Client: The target is the sulfur carrier protein TusA from Gammaproteobacteria: MCKRADVVVDAKGLRCPEPLMLIRNKMLDMSAGQVIKVVATDPSTSWDFPNFCRFLNHELICQEQDEQEYRYWIRKGG

The starting nanobody, numbered sequentially, is: QVQLQESGGGLVQAGGSLRLSCAASGITLSDFAAAWYRQTPGKQRERIAIIFRGGFALYVDSVKGRFTISRDDAKNTMYLQMNSLIPEDTAVYYCNLLRRSPGREEDFWGRGTQVTVSS

Here is the predicted structure of the unmutated complex.
């Protein structure tokens, strides 16, 4: 169960590519090993965020979804 | 079945330009993030650039300002415009798609195209 985050970002209502731009900007201020939680509604985040993490060497620790939201926990890599 | 085919590589003098193409079949390229990687002998494949749905692109520092990733949805083809080439850019260049499916991720890679930059 994904519980812990150092930073929480609300990306609800944003559409591709805005959720990616938001978290990329927020993560520039984070240190390696810190965890960001992102809450989004755009289904495209479910394939964009894994690719983002792979390209930037971040770890997608876990993700949840229900009918209303997608939630992601991402650990910033070094 | 998914196939990715790179083309446009070759020999070029330092300071020159090349445009690489990645033609996709069996998949709609614009539904996914697409990326370019390169590999020199004896080293791991190196990330270069990625383009996401909606056109958001990221580059590694070593190519930022010199390389541009793009795609043409009508041709189902991704491109890498490489300008101001230096000998250190010599490598085999690969295109890559990451396809997410329930319970797994699928990686698709092309066969690569050689780029050689002479001094």
């Amino acid at each position: 169960m994904c519980k812990r985050a150092d930073v929480v970002v609300d990306a609800k209502g944003l559409r591709c590519p805005e959720p990616l731009m938001l978290i990329r900007n927020k993560m520039l201020d984070m240190s390696a090993g810190q965890v960001i939680k992102v809450v989004a509604t755009d289904p495209s985040t479910s394939w964009d965020f894994p690719n983002f993490c792979r390209f930037l060497n971040h770890e997608l620790i876990c993700q949840e979804q229900d009918e209303q939201e997608y939630r992601y926990w991402i650990r910033k890599g070094g | 079945q998914v196939q990715l085919q790179e083309s446009g590589g070759g020999l070029v003098q330092a300071g020159g330009s090349l445009r690489l193409s990645c033609a996709a079949s069996g998949i709609t390229l614009s539904d996914f993030a697409a990326a370019w990687y390169r590999q020199t002998p004896g080293k791991q494949r190196e990330r270069i650039a990625i383009i996401f749905r909606g056109g958001f692109a990221l580059y590694v520092d070593s190519v930022k300002g010199r390389f541009t990733i793009s795609r043409d949805d009508a041709k189902n083809t991704m491109y890498l415009q490489m300008n101001s080439l230096i000998p250190e850019d010599t490598a085999v260049y690969y295109c890559n798609l990451l396809r997410r499916s329930p319970g797994r991720e699928e990686d698709f890679w092309g066969r690569g195209t050689q780029v050689t930059v002479s001094s």

Consultant: Every structure and outcome here is predicted, and none rests on a binding measurement.

Client: What does R53K do in the binder's CDR2?

Consultant: The calculation disfavors it. Arginine lies against the target's W47, whereas lysine only grazes the target's M21 in a different pose. The flat guanidinium group may suit an indole ring better than lysine's amine does.

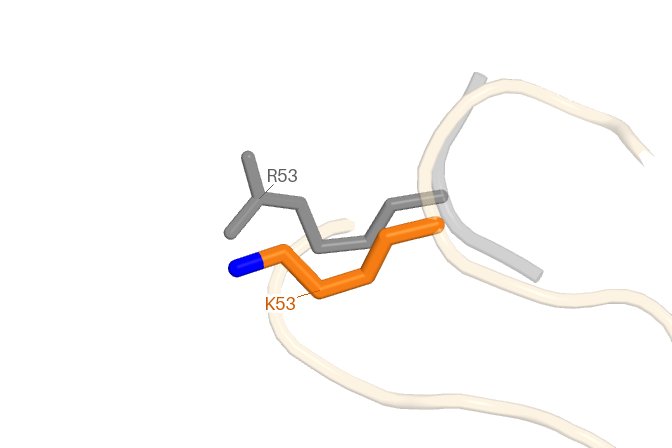
R53K with the old binder overlaid on the new pose, old side chain gray and new orange; target residues, blue in other close-ups, are too distant to draw. The close-ups each come from a single predicted structure, whose polar contacts are dashed; the text goes by what most predictions agree on, which may be fewer bonds.

Client: What about D31L+I50F+L98Q, one mutation in each CDR?

Consultant: This is disfavored, and no reliable pose emerges. Originally D31 brushes the target's W47, I50 meets its F55 and L98 its N51. Phenylalanine might crowd F55, but the three effects cannot be separated.

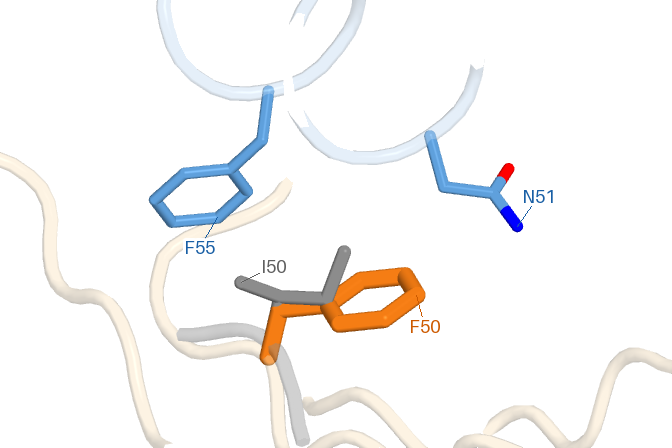
I50F with target N51 and F55.

Client: And F52W+G54L+L58F, all in CDR2?

Consultant: The calculation strongly disfavors them, leaving the pose uncertain. The binder's F52 normally nestles among target L20, D48, N51 and F52, while L58 covers target R24, F52, F55 and L56. G54 skims target C16 and P17. Enlarging all three may overfill a close-fitting surface.

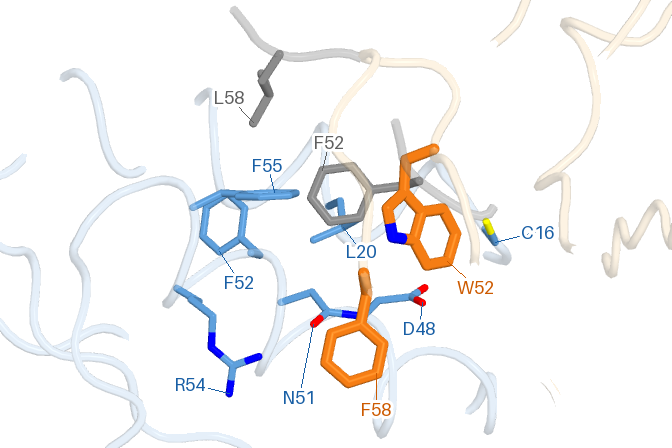
F52W and L58F with target C16, L20, D48, N51, F52, R54 and F55.

Client: How does F32Y+A33I+E105Q fare, across CDR1 and CDR3?

Consultant: It is favored and becomes the best design so far. Alanine at 33 reaches only the target's N51; isoleucine also reaches W47, plausibly adding nonpolar burial. Positions 32 and 105 make no lasting contact before or after. Binder R53 gains a hydrogen bond to target S44, while R100 leaves target P50. No mutation is isolated, so the credit goes to the set.

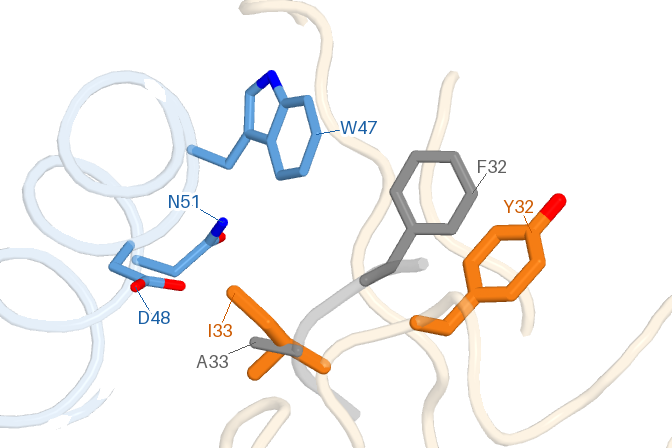
A33I and F32Y with target W47, D48 and N51.

Client: From there, what happens with I33L+I50Y+R100D?

Consultant: That design is heavily disfavored and cannot be placed with confidence. It reshapes I33 against target W47 and N51, puts a large polar ring where I50 meets target F55, and replaces CDR3's R100, which lies on W47, with a short acid. Any of these could spoil the fit.

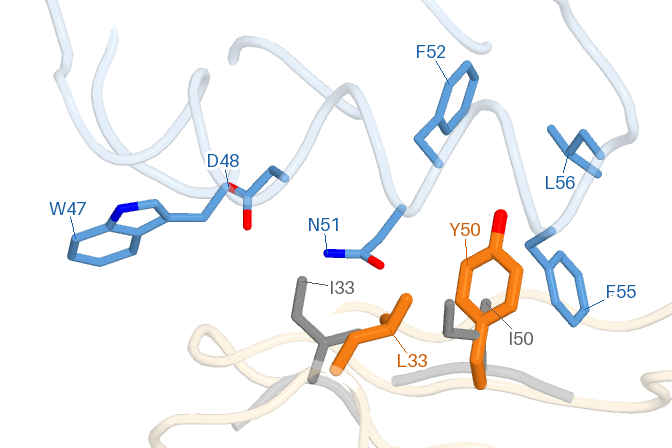
I50Y and I33L overlaid on the earlier pose, with target W47, D48, N51, F52, F55 and L56.

Client: And F52L+R53I+R100Q?

Consultant: Strongly disfavored by the calculation, with no dependable pose. The binder gives up its aromatic ring beside target L20 and F52, along with both arginines against target W47. Isoleucine also cannot reproduce R53's hydrogen bond to target S44.

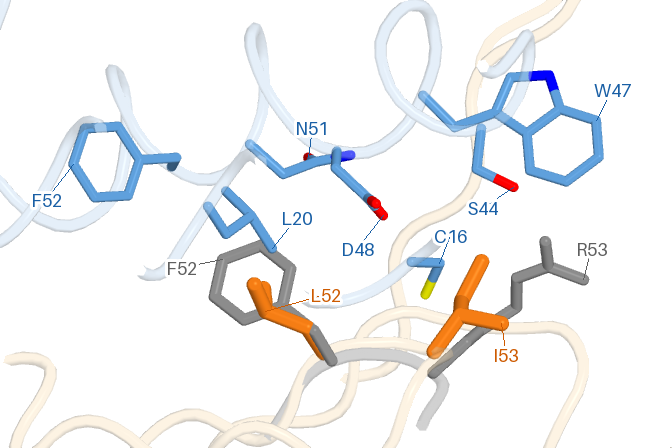
F52L and R53I overlaid on the earlier pose, with target C16, L20, S44, W47, D48, N51 and F52.

Client: What does E106L do alone in CDR3?

Consultant: The calculation is essentially indifferent, so the best design so far stays. Neither glutamate nor leucine holds a contact with the target, which may explain why the charge matters little.

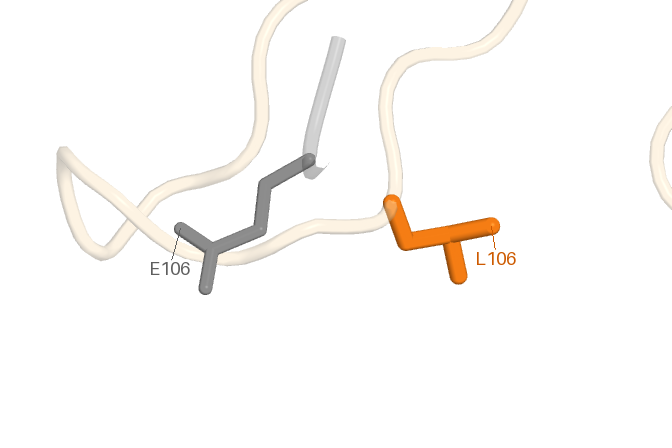
E106L, with no target residue near enough to draw.

Client: How about G54P+R99V+D107W, in CDR2 and CDR3?

Consultant: They are sharply disfavored. Proline grazes the target's P17 just as glycine does, position 99 stays clear of the target, and W107 brushes target R54 where aspartate has no stable contact. These contacts don't explain the drop, though proline could strain the loop.

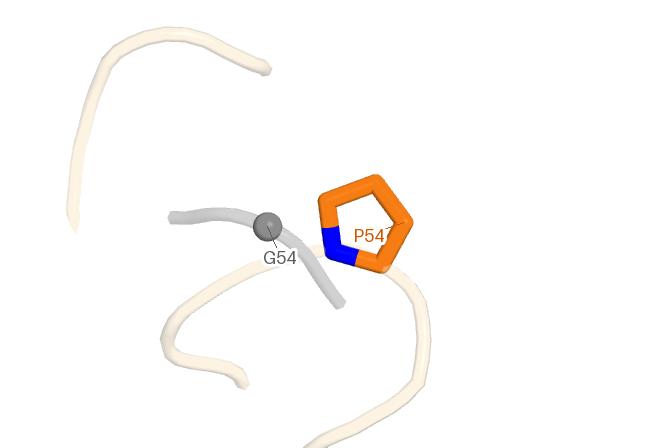
G54P, with no target residue near enough to draw.

Client: And G54Y+R104G+E106L, in the same loops?

Consultant: The calculation favors this set, making it the best design so far. Tyrosine rests on the target's C16 and P17, where glycine only skims P17; aromatic rings often stack well on proline. Positions 104 and 106 stay off the target, yet CDR3 gains hydrogen bonds, from R100 to target S46 and from Q105 to target W47 and N51. Since E106L alone changes little, G54Y or R104G probably matters more.

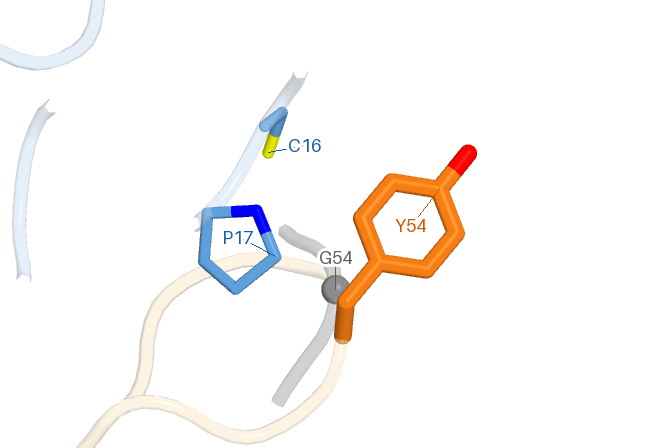
G54Y with target C16 and P17.

Client: What follows from R53D+L58M+R100M on that design?

Consultant: It is strongly disfavored, with no trustworthy pose. R53 and R100 both lie against target W47 and hydrogen-bond to target S44 and S46, respectively. An acid at 53 might be repelled by the target's D48. Methionine also replaces the branched L58 against target F52, F55 and L56, so the cause is unresolved.

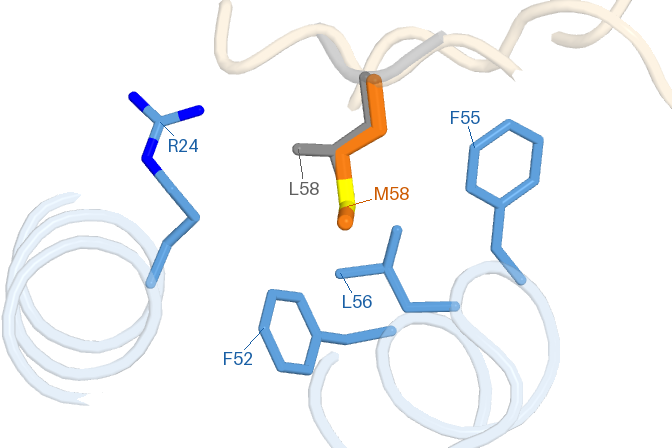
L58M overlaid on the earlier pose, with target R24, F52, F55 and L56.

Client: What about Y32F+I33A+Y54G, restoring three starting residues?

Consultant: The calculation disfavors that by a wide margin. Position 32 loses its light touch on target W47, alanine at 33 leaves W47 and scarcely reaches target N51, and glycine only brushes target C16 and P17. Binder L98 now meets N51, but the hydrogen bonds from R100 and Q105 vanish. The larger side chains may together help seat CDR3.

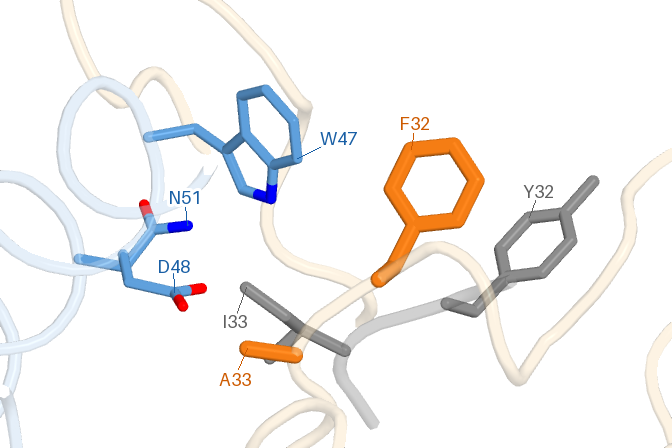
I33A and Y32F with target W47, D48 and N51.

Client: And Y54G+R100G+Q105D?

Consultant: This design is disfavored. The tyrosine's cover over target C16 and P17 goes, and the shorter D105 keeps neither of glutamine's hydrogen bonds to target W47 and N51. Position 100 trades its contacts with target S46 and W47 for a backbone hydrogen bond to W47, and binder P102 settles on that ring, perhaps compensating in part.

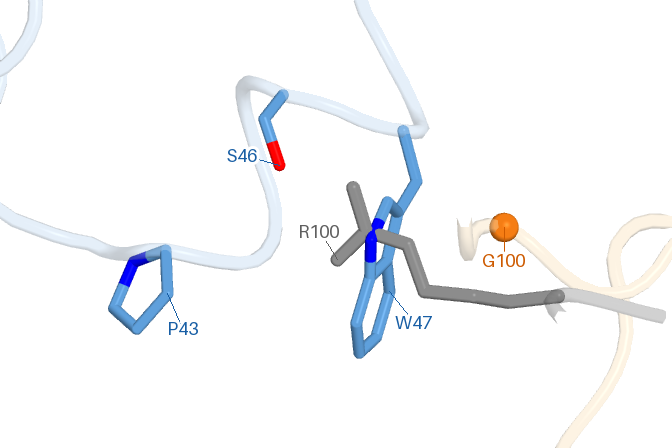
R100G with target P43, S46 and W47.

Client: What does Y59V do at the end of CDR2?

Consultant: It is neither favored nor disfavored, and is not kept. Both side chains only graze the target's F55. The neighboring binder V60 comes to rest on F55, without evident benefit.

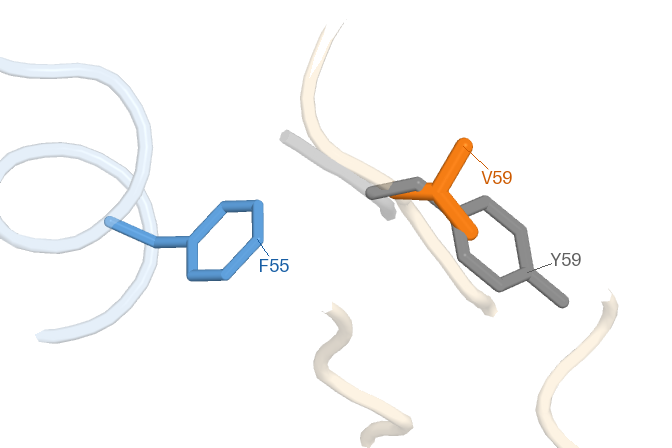
Y59V with target F55.

Client: How does I50R+Y54F+F56L fare within CDR2?

Consultant: The calculation strongly disfavors it and finds no convincing pose. Arginine brings charge to I50's nonpolar contact with target F55, while leucine removes the ring spanning target L20, M21 and R24. Either seems costlier than losing the hydroxyl of Y54 beside target C16 and P17, but that is an inference.

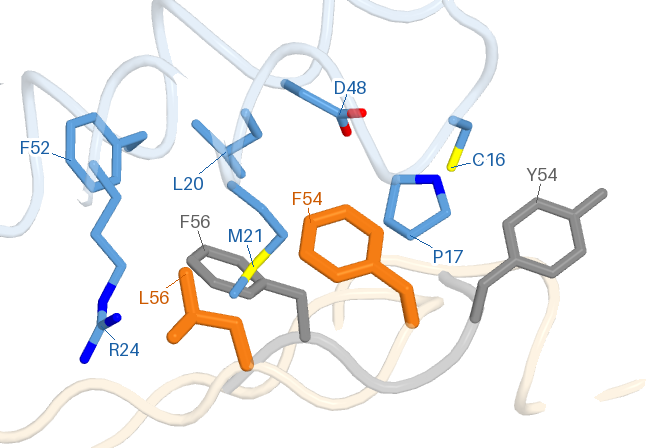
F56L and Y54F with target C16, P17, L20, M21, R24, D48 and F52.

Client: And L29S in CDR1?

Consultant: This mutation is favored, giving a new best design so far. Neither residue makes sustained contact with the target, and binder R100 even loses its hydrogen bond to target S46. The contacts don't account for the gain.

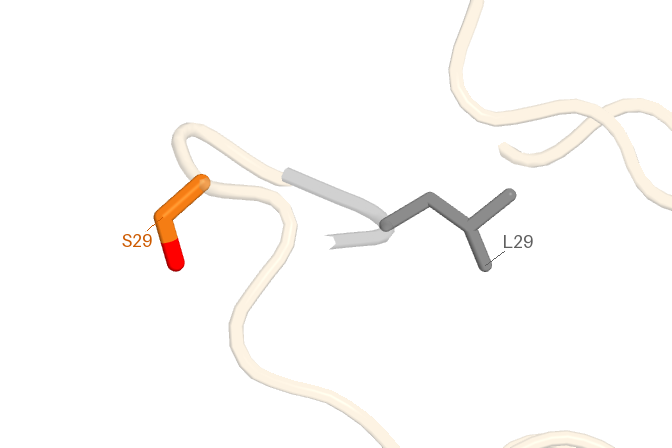
L29S with the old binder overlaid on the new pose, and no target residue near enough to draw.

Client: What about adding D31R+R53G+L58I?

Consultant: That is heavily disfavored. By now R53 lies against target C16 and W47, hydrogen-bonds to S44 and forms a salt bridge with D48; glycine merely skims C16 and P17. Isoleucine at 58 keeps target F52 and L56 but loses F55, and position 31 grazes W47 either way. Binder R47 gains a hydrogen bond to target N57, and L98 meets target N51, apparently too little to compensate.

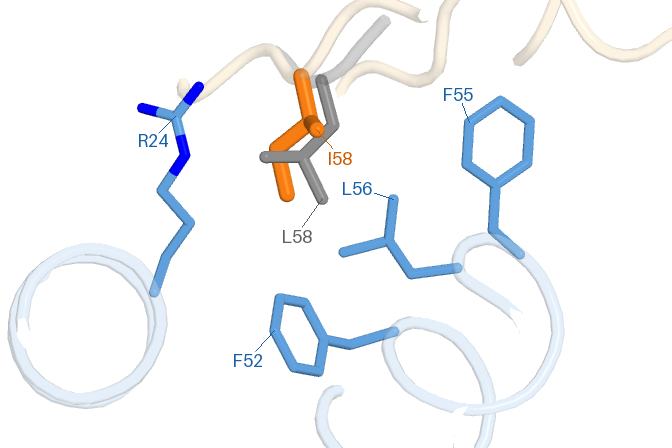
L58I with target R24, F52, F55 and L56.

Client: Which design is best overall?

Consultant: The one carrying L29S+F32Y+A33I+G54Y+R104G+E105Q+E106L, which the calculation greatly favors over the start and models with a confident interface. Its sequence is: QVQLQESGGGLVQAGGSLRLSCAASGITSSDYIAAWYRQTPGKQRERIAIIFRYGFALYVDSVKGRFTISRDDAKNTMYLQMNSLIPEDTAVYYCNLLRRSPGGQLDFWGRGTQVTVSS

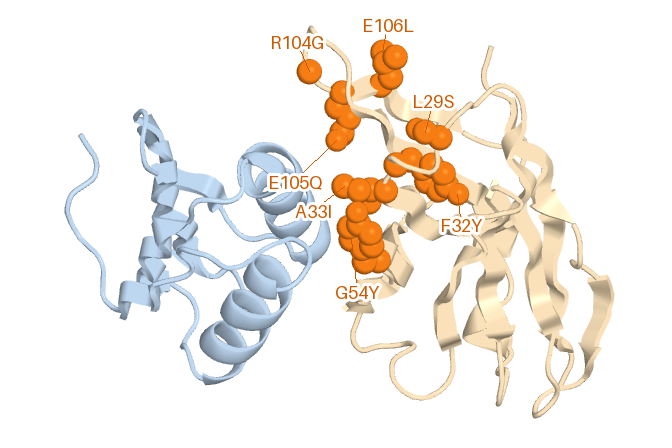
The final complex, with the target pale blue, the binder pale orange and side chains differing from the start as orange spheres.

Client: What does this target want from a binder?

Consultant: The predictions favor nonpolar cover for its helical face, mostly from CDR2. That means phenylalanines at binder 52 and 56 around target L20, with I50 and L58 against target F55, flanked by framework R47 and V60. They also favor tyrosine at 54 over target C16 and P17, and isoleucine at 33 against target W47 and N51.

Around W47, the favored polar residues are long: R53 reaching target S44 and D48, R100 lying on the ring, and Q105 hydrogen-bonding to W47 and N51. Serine at 29 is favored without a direct contact.

The predictions argue against replacing R53, even with lysine. Designs that resize 52, 56 or 58, put a ring or charge at 50, or shrink 33 and 54 are also disfavored, though those mutations come in groups and their individual costs remain uncertain.